# Substitutions in a nanobody directed at a PemK/MazF family toxin

The target was a PemK/MazF family toxin from a type II toxin-antitoxin system of Bacillota. The site consisted mainly of β-strands, with adjoining helix and loop residues.

Target sequence: MTGKAYVSTFQYYDIRSKKMSFKSRPVLVIGQADTSDYVVLPISRVTNKANLDNYYDVPIDPTDAPKMNLKQLSYVRTHKQTVVNAASLTKEIIDFRTEYEEIYLKILSKVEEFQSDLIKNAI

Starting nanobody (VHH) sequence: QVQLVESGGGLVQAGGSLRLSCAASGISDSIAYMGWYRQAPGKERELVAGIIFERGSTYYADSVKGRFTISRDNAKNTVYLQMNSLKPEDTAVYYCAAIGASDDYELYWGQGTQVTVSS

Predicted starting complex, target first:
């Protein structure tokens, strides 16, 4: 699963219903936390631009990664690592590491920087 | 236009069984994922069981393991939830949800079917 992009399910708070529900989004799998849990980076349009991080949100234009079948400019959110269970990794999109190696390595470089800063600030 | 139709809900006494069905239509390709979710009054929606079609992997919430079984009929774009040893705590509206095999990454929802388990 590492290096592959998946459609993942996730819980979100639906403000209209005031209840937790589920929806789906693409994610990039970058590692494994244990036997059934995976470390992923969300891939998102970041509709509210106030939430956009100009440094850690790596843009993916649909023309740069056409096999991702993204409909709009999207971002790999390298500062938003999340652990998901294998049950949430519902559909493989593409082997992102193999098909888009340059973008993949850039993404990992940003993750490394973020983790380094995290550790420095935690000491 | 994707439609998911649940059936098989009803009233049953504790210890009883029900079988839910979810039939998908309007999908030009096959299904990649189907999951059963439930929502009790005043509670949040939760995943009960899921099946990932390509891998054949099944997943269950801890509260239903050993009692519920998710299965599919490959010929019919239909998924079943066999619910055995039912408890009052299983009372909820049960929804099926699906992700198609095409490049549409949307999670589609059915309208739900009521399951009521009496003491």
């Amino acid at each position: 699963m590492t290096g592959k992009a998946y459609v993942s399910t996730f819980q979100y708070y639906d403000i209209r219903s005031k209840k937790m529900s589920f929806k789906s989004r693409p994610v990039l799998v970058i590692g494994q936390a244990d036997t059934s849990d995976y470390v992923v980076l969300p891939i998102s349009r970041v509709t509210n631009k106030a939430n956009l991080d100009n440094y850690y949100d790596v843009p993916i234009d649909p023309t740069d990664a056409p096999k991702m079948n993204l409909k709009q400019l999207s971002y790999v959110r390298t500062h938003k690592q999340t652990v998901v269970n294998a049950a949430s990794l519902t559909k493989e999109i593409i082997d992102f590491r193999t098909e888009y190696e340059e973008i993949y390595l850039k993404i990992l470089s940003k993750v490394e920087e973020f983790q380094s800063d995290l550790i420095k600030n935690a000491i | 236009q994707v439609q998911l139709v649940e059936s098989g809900g009803g009233l049953v006494q504790a210890g009883g069984s029900l079988r839910l069905s979810c039939a998908a239509s309007g999908i030009s390709d096959s299904i990649a994922y189907m999951g059963w979710y439930r929502q009790a009054p005043g509670k949040e929606r939760e995943l009960v069981a899921g099946i990932i079609f390509e891998r054949g992997s099944t997943y269950y919430a801890d509260s239903v393991k050993g009692r519920f079984t998710i299965s599919r009929d490959n010929a019919k774009n239909t998924v079943y939830l066999q619910m055995n040893s039912l408890k009052p705590e299983d009372t909820a509206v049960y929804y099926c949800a699906a992700i198609g095999a095409s490049d549409d990454y949307e999670l589609y929802w059915g309208q739900g079917t009521q399951v009521t388990v009496s003491s």

All structures and outcomes below were computed, so they are plausible predictions that no experiment has checked. Numbering is sequential along each chain, and residues belong to the nanobody unless assigned to the target. Each mutant was built on and compared with the reference, the best design up to that point.

## G100S and Y105R

With G100S and Y105R in CDR3, the nanobody was predicted to bind far worse. Y105 had rested against target V7 and I93 and hydrogen-bonded to target S24 and M68, whereas G100 only grazed target K91. The mutant could not be placed reliably. Arginine may suit that nonpolar patch poorly, although neither substitution was tested alone.

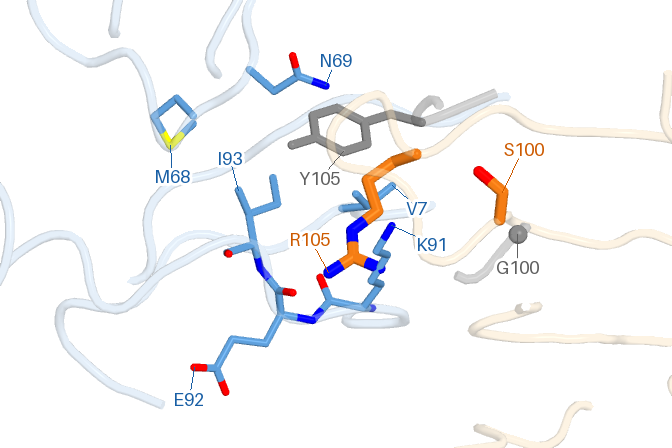
Y105R and G100S overlaid on the reference pose near target V7, M68, K91 and I93, with old side chains gray, new ones orange and target residues blue. Only one of the repeated predictions is pictured each time, with dashes for its possible hydrogen bonds; a bond that most other predictions lack is treated as absent in the text.

## Y33K, I52T, Y59K and L107F

Combining Y33K, I52T, Y59K and L107F sent computed binding sharply down. Y33 in CDR1 and I52 in CDR2 had covered target T90, Y59 had met target A86 and A87, and L107 had lain against target T9, F22 and K23. No dependable pose remained, perhaps because so much packing was altered at once.

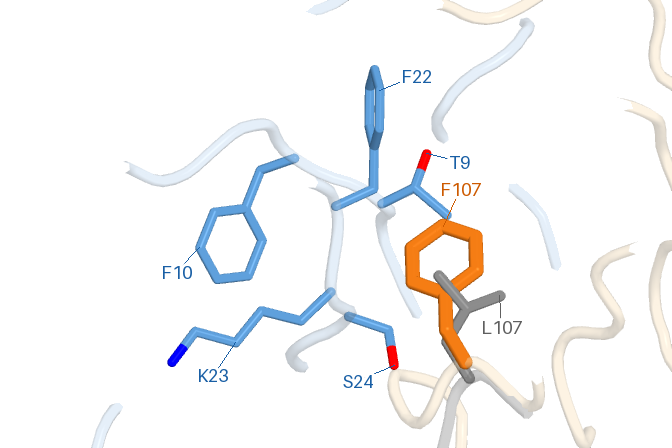
L107F overlaid on the reference pose beside target T9, F22 and K23.

## A101G and E106D

The CDR3 mutant carrying A101G and E106D was predicted to bind better and became the reference. G101 kept the backbone hydrogen bond to target K91, and D106, like the glutamate, hardly reached target S24. Elsewhere, I52 gained contact with target A87, and Y105 with target P26. The smaller side chains may have let the nanobody settle closer.

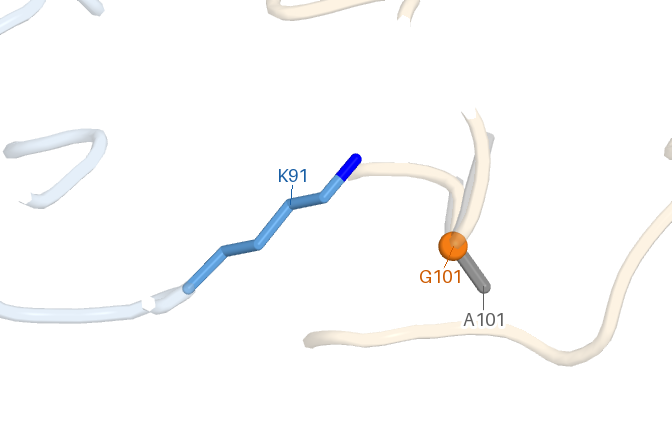
A101G beside target K91.

## E54N, Y105W, D106Q and L107K

E54N, Y105W, D106Q and L107K together gave much weaker predicted binding. E54 had hydrogen-bonded to the backbone of target E92 despite their like charges, while D106 was peripheral. The mutant's placement was uncertain. Tryptophan may have crowded target V7, P26 and I93, and lysine would bring a charge where leucine had met target F22 and K23.

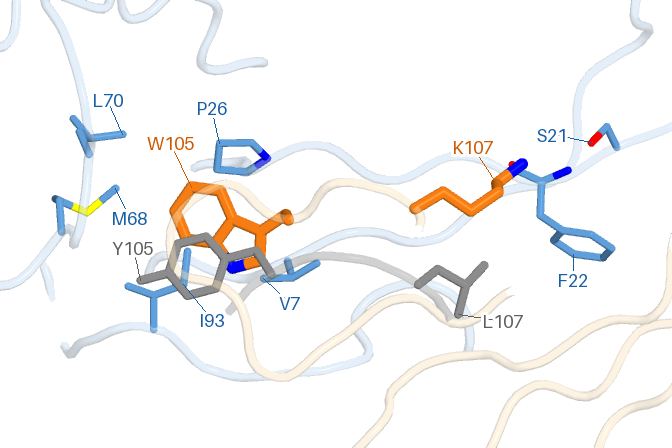
Y105W and L107K with target V7, F22, P26 and I93.

## E54D and I99H

E54D and I99H left computed binding about the same and were not kept. D54 traded the bond to target E92 for a salt bridge with target K91. H99 retained contact with target T90, added a hydrogen bond to it and reached target V7. Losses may have offset these gains: G100 and G101 no longer bonded to target K91, and R55 left target M1.

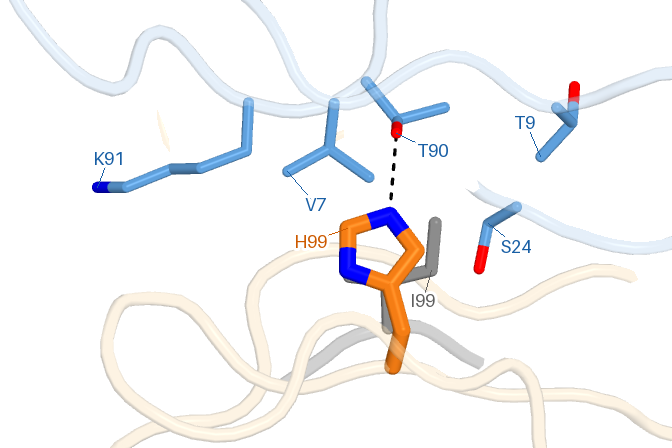
I99H among target V7, T90 and K91.

## E54Q, Y59V, S102D and Y105F

The mutant with E54Q, Y59V, S102D and Y105F was predicted to bind far more weakly, and no trustworthy complex emerged. Phenylalanine lacks the hydroxyl through which Y105 had bonded to target M68 and N69, and valine might not reach target A87 as Y59 had. E54 and S102 had also made hydrogen bonds, so the cause could not be isolated.

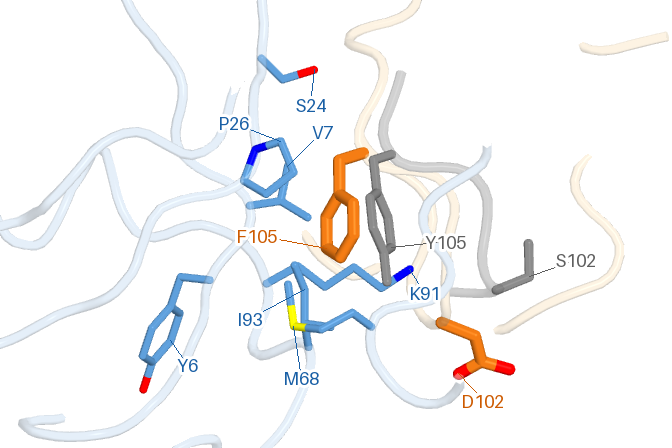
Y105F and S102D overlaid on the reference pose near target V7, M68 and K91.

## R55L and G100Q

After R55L and G100Q, computed binding fell steeply. R55 in CDR2 had touched target M1 and hydrogen-bonded to the backbone of target A86 and L89, while the G100 backbone had bonded to target K91. A leucine side chain cannot donate hydrogen bonds, which may partly explain the lack of a reliable pose.

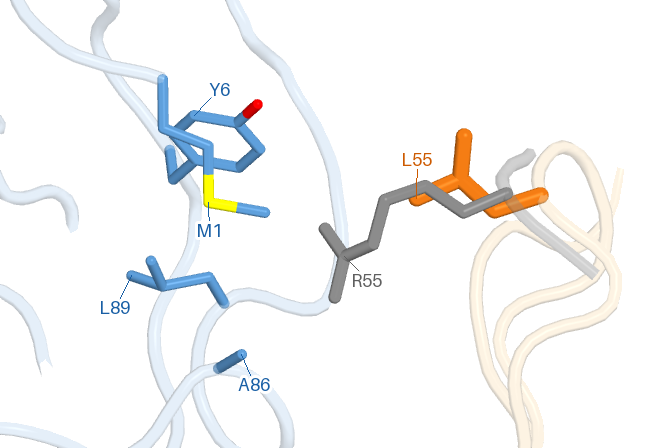
R55L overlaid on the reference pose near target M1, A86 and L89.

## D103G and D104K

The pair D103G and D104K was predicted to bind much worse. D103 had leaned on target N69, and D104 had brushed target K91. The mutant had no well-defined binding mode. Removing both acids and adding a lysine may have disfavored the loop's approach to target K71 and K91, both positively charged.

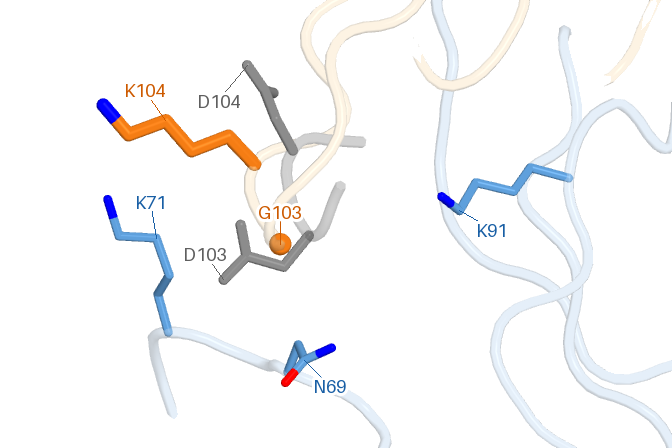
D103G and D104K with target N69, K71 and K91.

## G101K and D104G

With G101K and D104G, predicted binding was essentially unchanged, and the reference stayed. K101 preserved the backbone hydrogen bond to target K91, and G104 added another. I99 also gained contact with that lysine, but S102 lost its bond to it and D103 left target N69. Added positive charge in this loop was therefore not always costly.

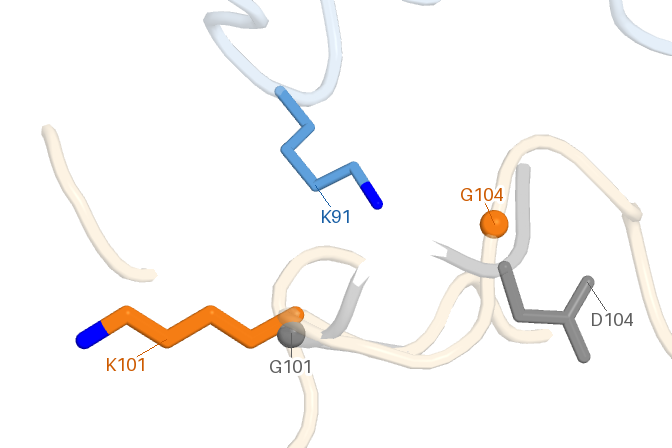
G101K and D104G beside target K91.

## I99P and D104E

I99P and D104E lowered computed binding greatly. I99 had sat against target T90, whereas D104 made only marginal contact. No convincing pose was found. Since D104E conserved the charge, distortion of the CDR3 base by proline seemed the likelier cause.

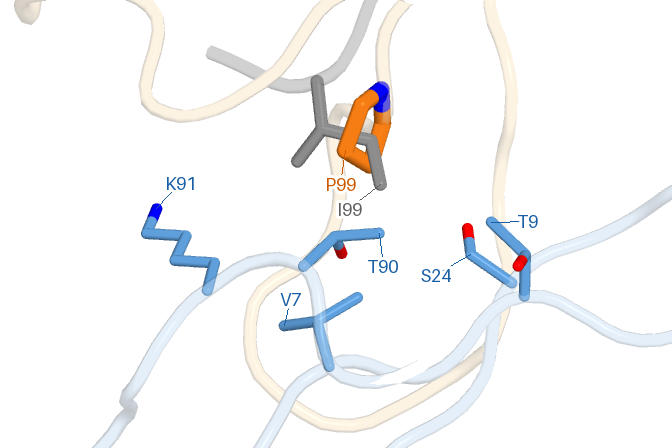
I99P overlaid on the reference pose near target V7, T90 and K91.

## R55H and I99M

The nanobody with R55H and I99M was predicted to bind far worse, and its position on the target was unresolved. Histidine was probably too short to bridge target A86 and L89 as arginine had. Flexible methionine may also have fitted target T90 less well than isoleucine.

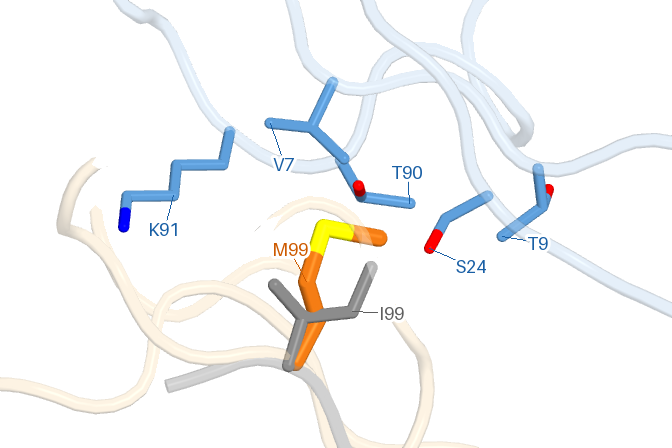
I99M overlaid on the reference pose near target V7, T90 and K91.

## S102G and D103P

Computed binding went far down with S102G and D103P. G102 lost the backbone hydrogen bond to target K91 and only skimmed target N69, while P103 kept contact with target N69 and added target K71. In CDR2, E54 lost its bond to target E92 and R55 its contact with target M1, suggesting that a change in CDR3 shape had spread across the interface.

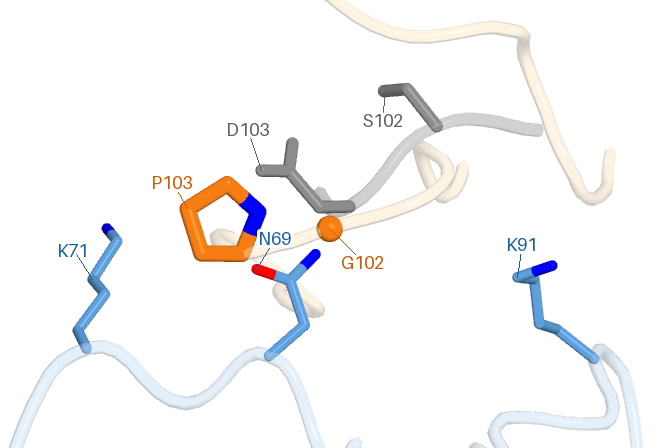
D103P and S102G with target N69, K71 and K91.

## G56N and G100P

The G56N and G100P mutant was predicted to bind more tightly and became the reference. Position 56 in CDR2 had no lasting target contact before or after. P100 gave up the backbone hydrogen bond to target K91, while E54 came to rest against that lysine. Replacing glycines may have stiffened the loops usefully, but the contacts alone did not explain the gain.

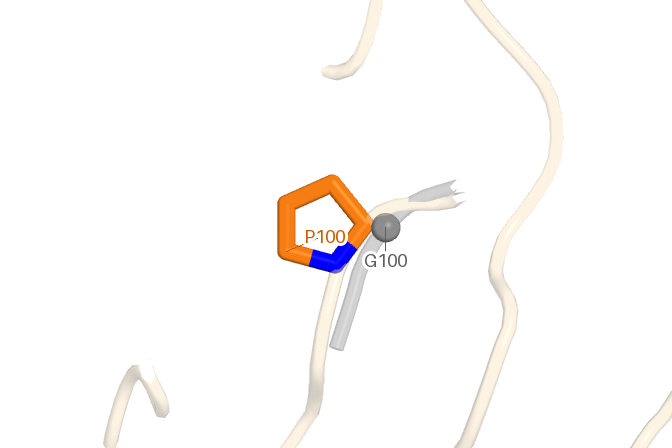
G100P, with no target residue near enough to be drawn.

## R55V and L107Q

R55V with L107Q was predicted to bind much more weakly and yielded no credible pose. Valine could not reproduce the arginine's hydrogen bonds to target A86 and L89. Glutamine put a polar amide where leucine had lain against target F22 and K23. Either change could have contributed.

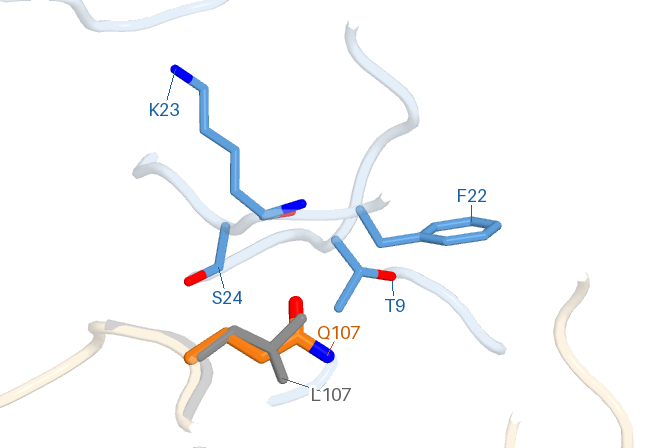
L107Q overlaid on the reference pose beside target F22, K23 and S24.

## A32M and Y105S

A32M and Y105S caused a large drop in computed binding. The nanobody adopted a different pose, in which M32 in CDR1 kept contact with target K91 and also reached target V7. S105 merely grazed target S24, losing the tyrosine's hydrogen bonds and its packing with target V7, P26 and I93. The ring had plausibly anchored the earlier orientation.

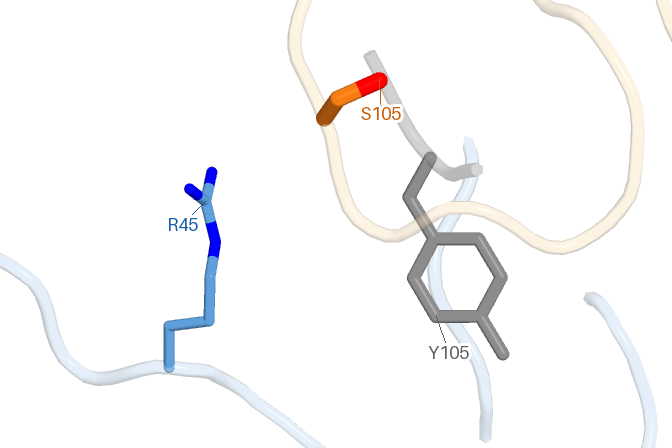
Y105S near target R45, with the reference overlaid on the mutant's pose.

## R55N, P100T, S102T and Y105D

The combination of R55N, P100T, S102T and Y105D was predicted to bind far worse. It shortened the side chain that had reached target A86 and L89, altered the loop beside target K91, and put an acid where tyrosine had met nonpolar target V7, P26 and I93. Without a reliable structure, these effects could not be separated.

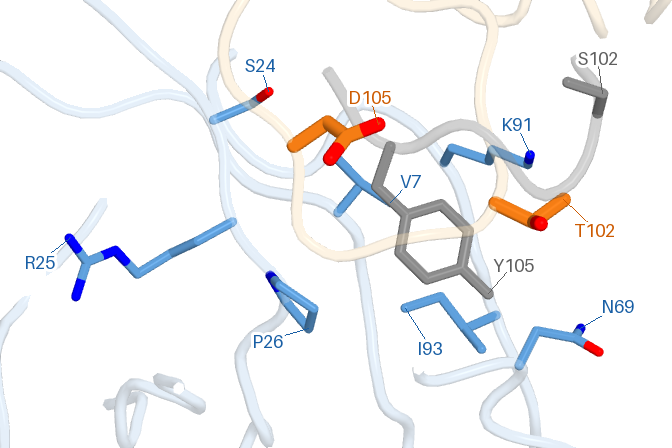
Y105D and S102T overlaid on the reference pose near target V7, P26, K91 and I93.

## A32I, P100V, G101R and D103K

With A32I, P100V, G101R and D103K, computed binding went down sharply. I32 still touched target K91, but V100 and R101 made little or no contact, and K103 lost the aspartate's contact with target N69 and salt bridge with target K71. I52 left target A87, and E54 lost its bond to target E92. New salt bridges, from E54 to target K91 and from D104 to target R45, evidently did not compensate.

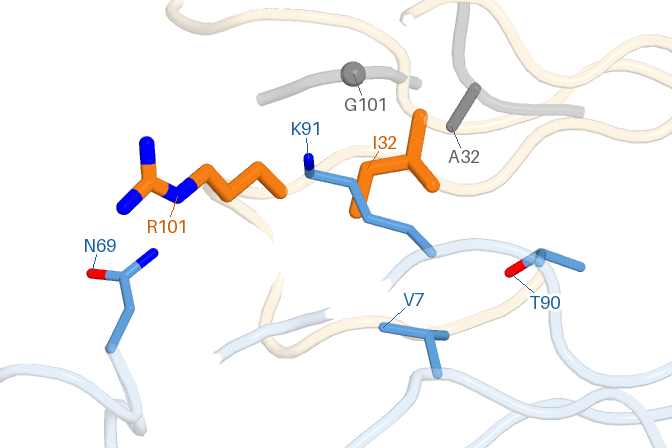
A32I and G101R with target V7, N69, T90 and K91.

## M34G, F53Y, S102G and D103P

The mutant with M34G, F53Y, S102G and D103P was predicted to bind better and became the reference. Positions 34 and 53 made no persistent target contact in either design. P103 stayed against target N69 without the salt bridge to target K71, and this time G102 retained the backbone hydrogen bond to target K91. S102G and D103P had fared far worse as a pair, so their effect apparently depended on context, whether the inherited N56 and P100 or the new G34 and Y53.

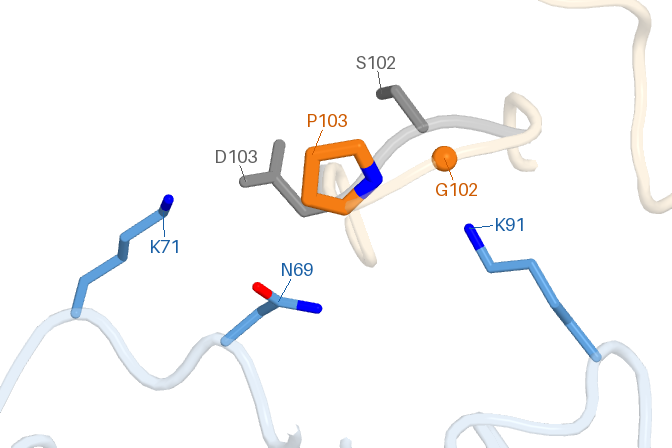
D103P and S102G beside target N69, K71 and K91.

## The resulting design and the target's preferences

The best design carried M34G, F53Y, G56N, G100P, A101G, S102G, D103P and E106D. It was predicted to bind far better than the starting nanobody, with a confidently modelled interface.

Final sequence: QVQLVESGGGLVQAGGSLRLSCAASGISDSIAYGGWYRQAPGKERELVAGIIYERNSTYYADSVKGRFTISRDNAKNTVYLQMNSLKPEDTAVYYCAAIPGGPDYDLYWGQGTQVTVSS

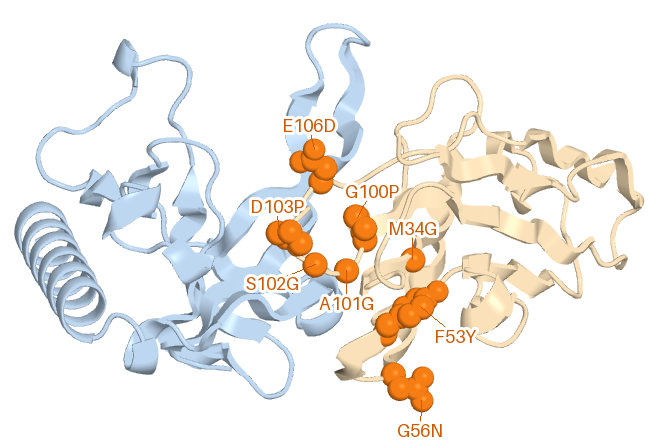
The final complex, with the target pale blue, the nanobody pale orange and substituted side chains as orange spheres.

The predictions favored keeping tyrosine at 105, with its ring against target V7, P26 and I93 and its hydroxyl bonded to target M68 and N69. They also favored a long hydrogen-bond donor, arginine, at 55 for the backbone of target A86 and L89, and nonpolar leucine at 107, which joined framework Y37 and W109 around target F22. Every mutant that altered position 55, 105 or 107 fared far worse, though each carried other substitutions too. Y33, I52, Y59 and I99 supplied aromatic and aliphatic cover for target A87 and T90.

Predicted gains came with small or conformationally restricted residues at positions 100 to 103, in a loop that held target K91 through backbone hydrogen bonds. The predictions argued against putting charged or small polar residues at the main packing positions, counting on extra salt bridges alone, or assuming that a glycine or proline substitution would act alike in every background.